A binder for this site, on a DUF3887 domain-containing protein from Mycobacteriaceae, has to satisfy mixed chemistry. The helices present greasy leucine, methionine and aromatic side chains, while the neighboring strands and loops add hydroxyls, charges and backbone groups. The problem is to cover the nonpolar surface without stripping water from polar groups and leaving them unpaired.

The target sequence: MLPDQVALATLDEIVRGDYPAAAADFNPTMQSLLPTQALQQSWDLYQQVFGAYQSHGVPENIQRGDVTVVNVPLQMTRRPGQFRLSVQPDGTVASLTFLKEGVPVP

The starting design, a 93-residue minibinder: MIKAKTFEELKKDVLKEAKKYEKKKSGKIAYEIDYKGNKIKLIFSDDGKLFIKVVPLNKKSFIFFIANYKEFGKKNIKEVVDYLIENAKEFLE

Here is the predicted structure of the unmutated complex.
């Protein structure tokens, strides 16, 4: 699956509340850091601050070495955000973050 | 547990702990800072990831901010810490 397809599928699973499916492609470090309950709690807190999820925009892929960083713009009821997910060459997820709008990939 | 009274103190405390981990680069280390009642937990993993767990005051949830040195290229530890803590700012009460 292409990196932007991975990111959009993961976001859809989070939005639907299917956190086990959303975490299925996490690499081992990510599975340890963000077990499904932690992912759910993080998304809940993000929405408490940014408002309820409405929709997403077009993903942007940014290459950083062998990792592809995918940024997905988010429309939320209080302020816009972005969903950032990093995909390794083997197709696994190396990082996942809910951010405010406009944070550059470092 | 260390208490930070200002955002600048918080950044300095986080940076101080991140530099200690950078020198060790071994084992998993957790460190906690109280900032105005918010709990900020720093967690460092063996594979070179840094992340910050933020538990805001009066919330039962938390959010993570993760940095991977590979994604940051040749950025120094201060730039990584600044990235993480500035992203956390939106969730501090």
């Amino acid at each position: 699956m292409l990196p932007d397809q991975v990111a959009l599928a993961t976001l859809d699973e989070i939005v639907r509340g299917d956190y086990p499916a959303a975490a299925a492609d996490f690499n081992p470090t990510m599975q340890s850091l963000l077990p499904t309950q932690a992912l759910q709690q993080s998304w809940d807190l993000y929405q408490q601050v940014f408002g309820a999820y409405q929709s997403h925009g077009v993903p942007e892929n940014i290459q950083r070495g062998d990792v592809t960083v995918v940024n997905v713009p988010l429309q939320m009821t209080r302020r816009p955000g972005q969903f950032r997910l990093s995909v390794q060459p083997d197709g696994t997820v190396a990082s996942l973050t809910f951010l405010k709008e406009g944070v550059p990939v470092p | 547990m260390i208490k930070a009274k200002t955002f600048e103190e918080l950044k300095k405390d986080v940076l101080k702990e991140a530099k200690k981990y950078e020198k060790k680069k071994s084992g998993k280390i957790a460190y906690e800072i109280d900032y105005k009642g918010n709990k900020i937990k720093l967690i460092f993993s063996d594979d070179g990831k840094l992340f910050i767990k933020v538990v805001p005051l009066n919330k039962k949830s938390f959010i993570f901010f993760i940095a991977n040195y590979k994604e940051f290229g040749k950025k120094n530890i201060k730039e990584v810490v600044d990235y993480l803590i500035e992203n956390a700012k939106e969730f501090l009460e």

All structures here are computed, and the binding verdicts are calculated from their interfaces, not measured. Every mutation is in the binder, and each candidate is built from and compared with the incumbent, the best design so far.

## Candidate 1

Phe62→Pro + Ile66→Thr is predicted to be beneficial. Ile66 lies against the target's Met30, whereas Thr66 rests on target Ser95 and hydrogen bonds to Thr97 and the Leu96 backbone. A small hydroxyl side chain plausibly suits this polar strand.

Pro62 keeps the old phenylalanine's contact with target Gln41 but loses Ala38 and the hydrogen bonds to Ser42, which now bonds to the backbone of binder Phe64. Neither mutation can be credited alone, and both enter the incumbent.

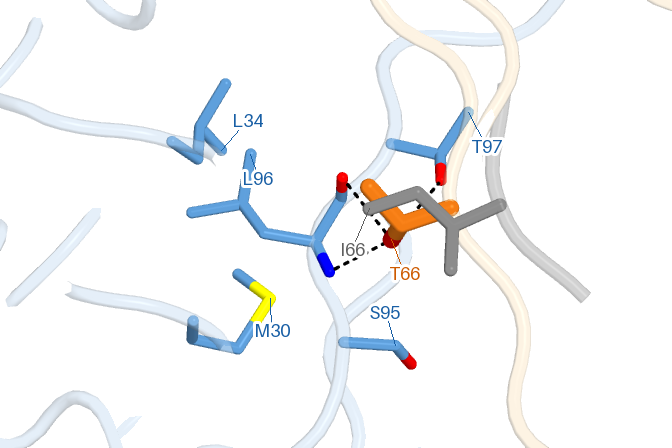
Ile66→Thr near Met30, Ser95, Leu96 and Thr97, with the old side chain in gray, the new one in orange and target residues in blue. These views use one predicted model apiece and draw its polar contacts as dashes; the text counts only contacts that most of the models share.

## Candidate 2

Phe64→Tyr is predicted to be neutral. Either ring on this binder strand covers the target's Leu34 and Ala38, and the backbone hydrogen bond to Ser42 persists. The added hydroxyl finds no target partner, so the incumbent stays.

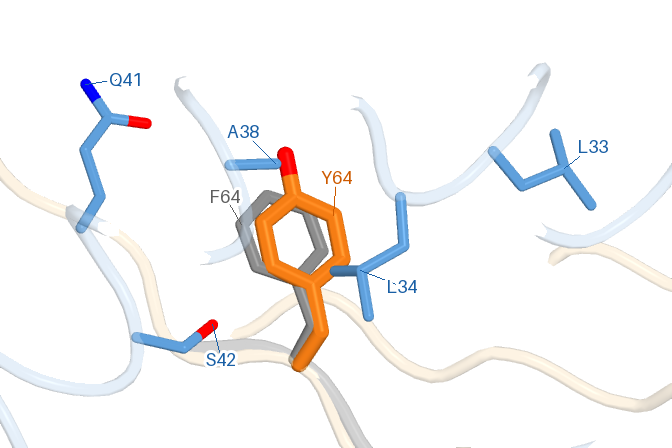
Phe64→Tyr beside target Leu34, Ala38 and Ser42.

## Candidate 3

Gly73→Val is expected to help. The loop glycine has no lasting target contact, but valine leans on target Arg64 and forms a main-chain hydrogen bond with Pro106. Binder Glu71 also gains a backbone hydrogen bond to Arg64. Valine probably both adds surface and restricts a flexible loop, and it is carried forward.

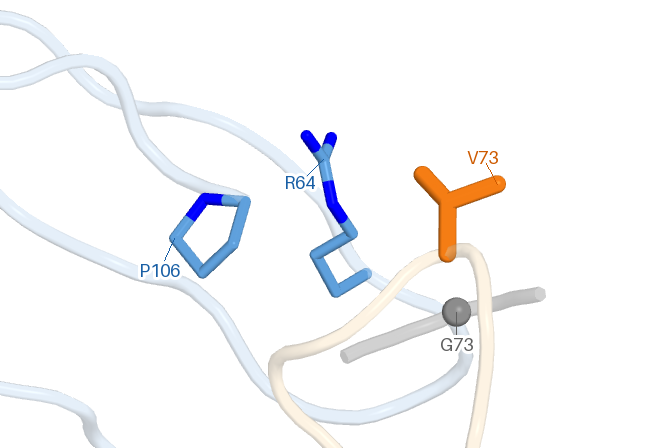
Gly73→Val with target Arg64 and Pro106.

## Candidate 4

Ser45→Phe + Phe64→Met + Glu71→Val is predicted to be severely damaging. The complex cannot be modelled reliably, so only the old contacts offer clues. Ser45, which grazes target Thr29 and Leu33, becomes much bulkier, and the ring over target Leu34 and Ala38 disappears. Valine also cannot reproduce Glu71's side-chain hydrogen bonds to target Ser86 and Ser95. Any of these could be responsible, and none is kept.

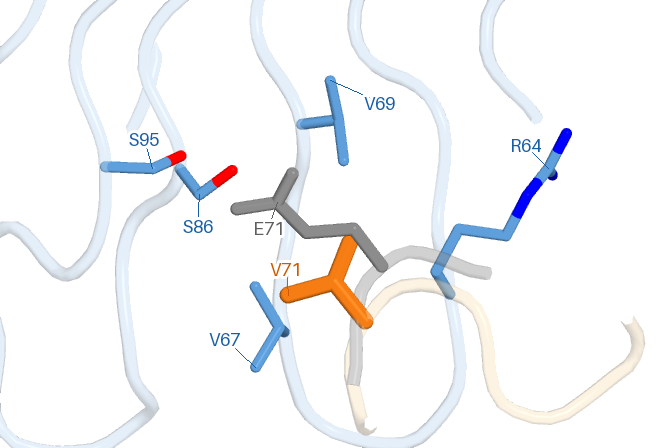
Glu71→Val among target Arg64, Val69, Ser86 and Ser95.

## Candidate 5

Lys70→Arg + Phe72→Tyr + Tyr83→Ser is expected to hurt badly. No dependable binding mode emerges. In the incumbent, Lys70 touches target Val67, Phe72 and Tyr83 both lie against target Pro106, and Tyr83 hydrogen bonds to target Arg84. Serine is probably too short to do that tyrosine's work, but the combination cannot assign blame.

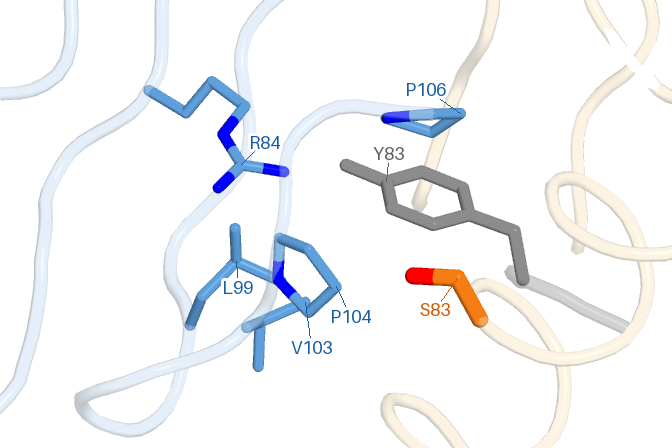
Tyr83→Ser near target Arg84, Val103 and Pro106.

## Candidate 6

Lys70→Arg alone is predicted to be strongly deleterious. Again the binder has no credible placement. Arginine keeps the positive charge, and lysine's contact with target Val67 does not explain so large an effect. Since this mutation is enough to upset the prediction here, candidate 5 says little about its other mutations. The incumbent keeps Lys70.

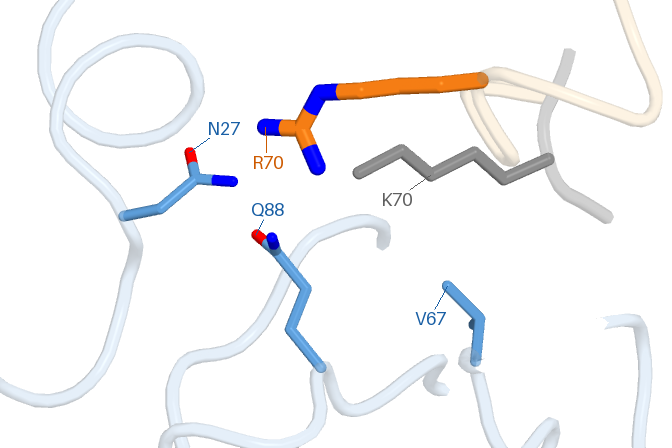
Lys70→Arg near target Asn27, Val67 and Gln88.

## Candidate 7

For Phe65→Tyr, the prediction is severe damage. Phe65, on a binder strand, covers target Thr97 and Leu99. Tyrosine keeps only Thr97, although binder Phe91 gains contact with target Leu45. The hydroxyl makes no hydrogen bond to the target, so it may be costly to accommodate in a spot that prefers a nonpolar group. Phenylalanine stays.

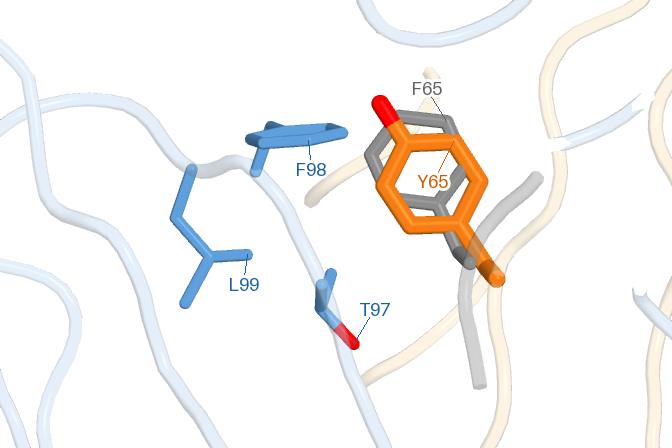
Phe65→Tyr against target Thr97, Phe98 and Leu99.

## Candidate 8

Ile63→Leu is expected to hurt. From its strand, isoleucine reaches Ser42, Leu45 and Tyr46 on a target helix, while leucine misses Tyr46. Binder Phe65 also loses target Leu99, though binder Ser61 picks up target Gln41. These isomers differ in where they branch, so shape seems to matter beyond hydrophobicity. Ile63 is retained.

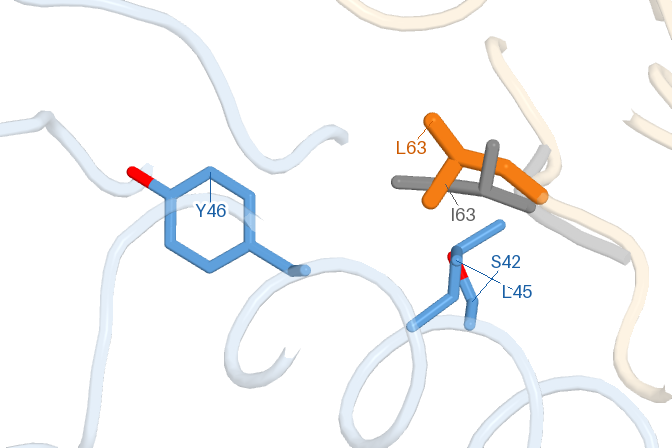
Ile63→Leu facing target Ser42, Leu45 and Tyr46.

## Candidate 9

Phe72→Asn is predicted to be highly deleterious. The phenyl ring rests on target Pro106, a commonly favorable pairing, but the small polar amide only brushes Pro106 and Arg64. Next door, binder Glu71 loses its hydrogen bonds to target Arg64 and Ser86, which suggests that the ring helps position the whole loop. The incumbent is unchanged.

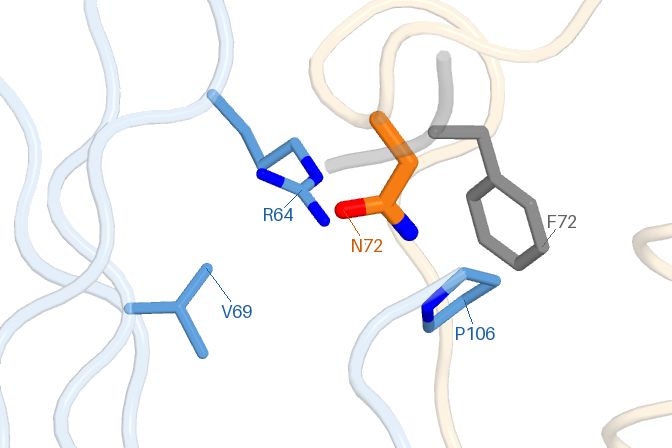
Phe72→Asn near target Arg64, Val69 and Pro106.

## Candidate 10

Phe64→Tyr + Asn68→Asp + Lys70→Arg is predicted to be advantageous. Tyr64 preserves the phenylalanine's contacts. Asp68 settles against target Ala94, where asparagine had no consistent partner, and Arg70 keeps target Val67 while adding packing and a hydrogen bond with Gln88. Elsewhere, binder Ile43 and Lys49 lose touch with target Leu33 and Met30, respectively.

On their own, Tyr64 is predicted to be neutral and Arg70 very damaging, so context matters. The nearby negative charge of Asp68 may help orient the arginine, but Asp68 is not tested alone. All three mutations join the incumbent.

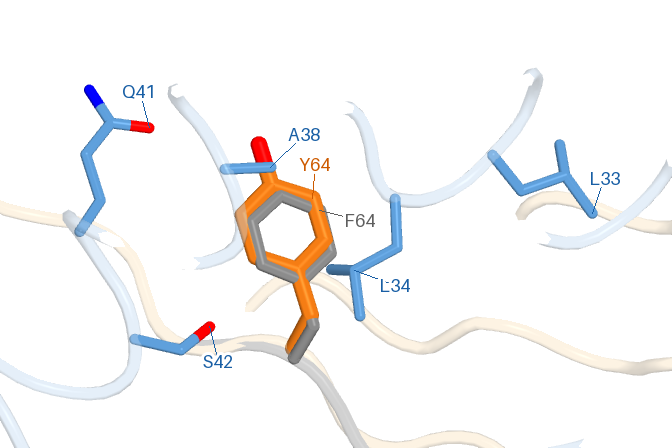
Phe64→Tyr alongside target Leu33, Leu34, Ala38 and Ser42.

## Candidate 11

Phe65→Pro is expected to hurt severely. The model no longer settles on a trustworthy complex. Proline removes the phenyl ring lying on target Thr97 and lacks a backbone NH, so it may distort the binder strand just ahead of Thr66 and its hydrogen bonds. It is not adopted.

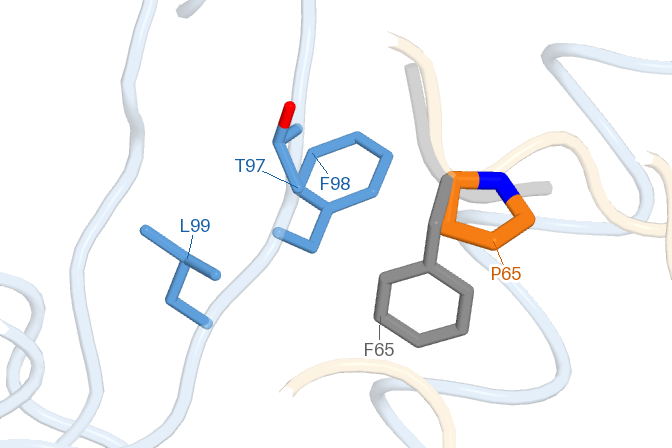
Phe65→Pro by target Thr97, Phe98 and Leu99.

## Candidate 12

Ile29→Asp is predicted to be very damaging. Neither residue keeps any contact with the target, so the effect is presumably indirect: a charge in this binder strand may disturb the fold. Binder Phe51, Pro56 and Pro62 lose target Met30, Leu45 and Gln41, respectively, while binder Lys49 gains target Ala94 and Tyr83 gains Val103. Ile29 remains.

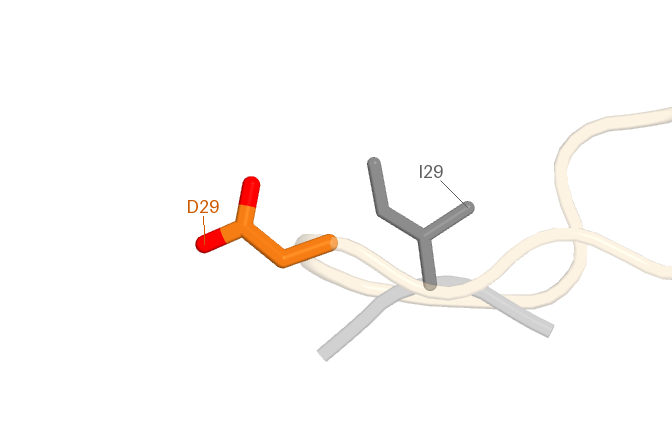
Ile29→Asp, with no target residue close enough to be drawn.

## Candidate 13

Together, Lys28→Ala + Lys49→Ile + Phe65→Leu are predicted to be strongly deleterious. Alanine gives up Lys28's contact with target Leu33, although binder Ile43 now touches that leucine. Ile49 still meets target Thr29 but cannot donate lysine's hydrogen bond to the Ala94 backbone, and Leu65 only skims target Thr97. Each position loses something, and this comparison cannot separate the losses. The incumbent holds.

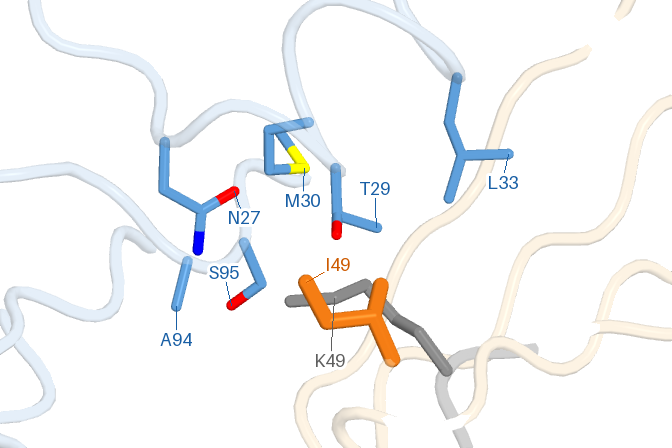
Lys49→Ile among target Thr29, Met30, Leu33 and Ala94.

## Candidate 14

Phe91→Met is expected to hurt greatly. Phe91 projects from a binder helix into the target patch of Leu45, Tyr46, Val49 and Phe50, and with methionine no convincing complex is found. A flexible, narrow side chain probably cannot replace a broad ring among these aromatic and aliphatic neighbors. Phe91 stays.

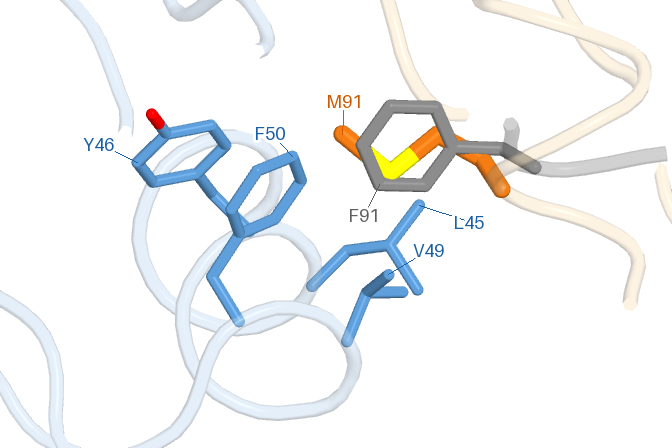
Phe91→Met at target Leu45, Tyr46, Val49 and Phe50.

## Candidate 15

Ile2→Lys + Lys49→Ile + Phe65→Leu is predicted to be tolerated, with no clear gain. Binder position 2 makes no regular target contact before or after. Ile49 again keeps target Thr29 without the Ala94 hydrogen bond, and this time Leu65 sits properly against target Thr97.

That hydrogen bond and the ring at 65 therefore look dispensable here. Suspicion for candidate 13 shifts toward Lys28→Ala, though it is not isolated and Lys2 could be compensating. None of these mutations is carried forward.

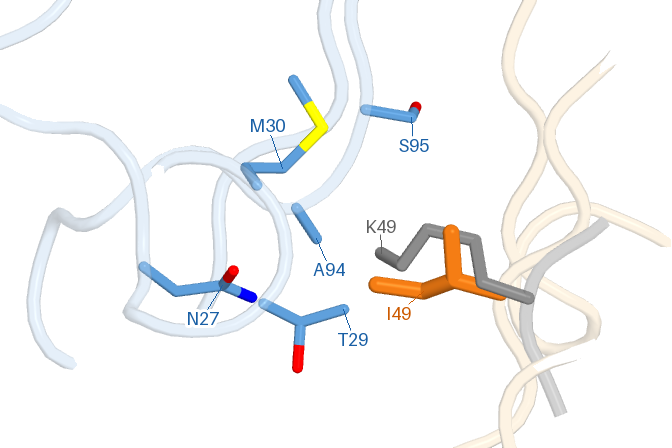
Lys49→Ile next to target Asn27, Thr29 and Ala94.

## Candidate 16

The prediction for Ser61→Thr is neutral. The loop serine sits at the fringe of target Gln41 and Leu45, and threonine, with its extra methyl, makes fuller contact with Gln41. That small addition apparently counts for little, and the incumbent keeps serine.

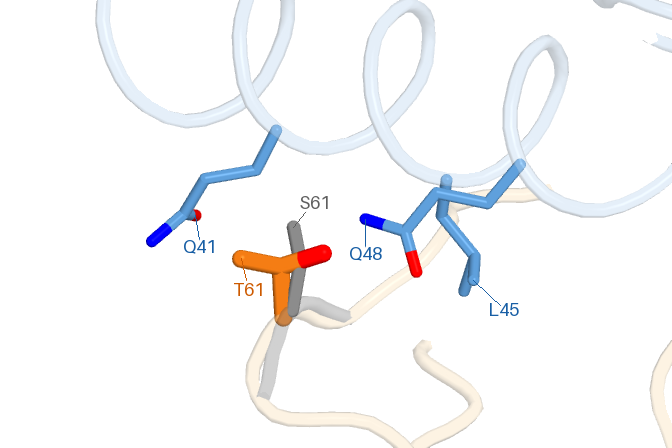
Ser61→Thr near target Gln41, Leu45 and Gln48.

## Candidate 17

Arg70→Lys is predicted to be deleterious. Lysine still touches target Val67 but loses both the packing and the hydrogen bond with Gln88, probably because it lacks arginine's reach and broad guanidinium group. This isolates a predicted benefit of arginine when Tyr64 and Asp68 are present, the opposite of its effect in candidate 6. Arg70 is kept.

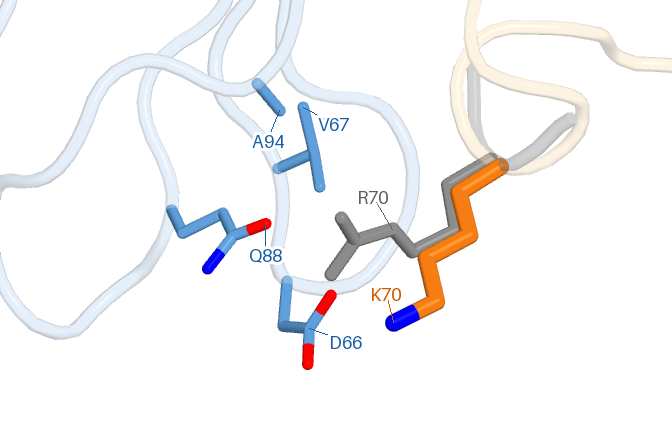
Arg70→Lys beside target Val67, Gln88 and Ala94.

## The resulting design

The best design is candidate 10, carrying Phe62→Pro + Phe64→Tyr + Ile66→Thr + Asn68→Asp + Lys70→Arg + Gly73→Val. Its interface is modelled with confidence, and its predicted binding is far better than that of the starting design.

Its sequence: MIKAKTFEELKKDVLKEAKKYEKKKSGKIAYEIDYKGNKIKLIFSDDGKLFIKVVPLNKKSPIYFTADYREFVKKNIKEVVDYLIENAKEFLE

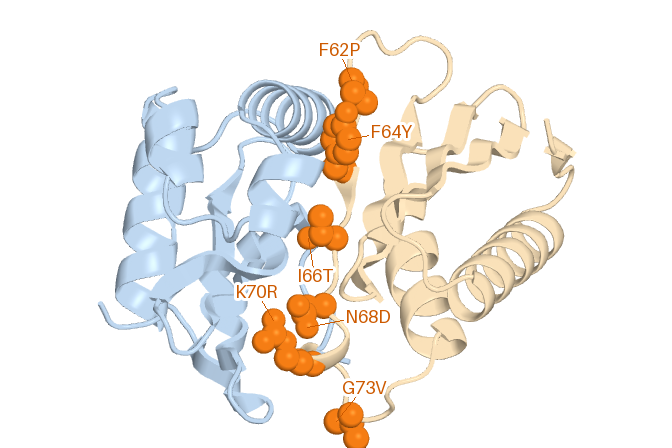
The whole final complex, with the target in pale blue, the binder in pale orange and side chains that differ from the start as orange spheres.

On the target's helical side, the predictions favor closely fitted nonpolar side chains: binder Phe91 in the patch from Leu45 to Phe50, and binder Ile63 reaching Tyr46. Either phenylalanine or tyrosine serves at binder position 64, over target Leu34 and Ala38. Position 65, on target Thr97, suits phenylalanine and can accept leucine in some settings.

Along the target's strands, the favored design supplies hydrogen-bond partners: binder Thr66 for Leu96 and Thr97, Glu71 for Ser86 and Ser95, and Arg70 for Gln88, the last favored only in the company of Tyr64 and Asp68. Binder Phe72 and Val73 hold the target's terminal Pro106. Binder Tyr83 bonds to target Arg84 and binder Glu90 forms salt bridges with target Arg79 and Lys100, though neither is tested individually.

The predictions argue against tyrosine or proline at binder position 65, leucine at 63, asparagine at 72, methionine at 91 and aspartate at 29, and they counsel caution in shortening Lys28. Even a conservative swap is best judged together with its neighbors.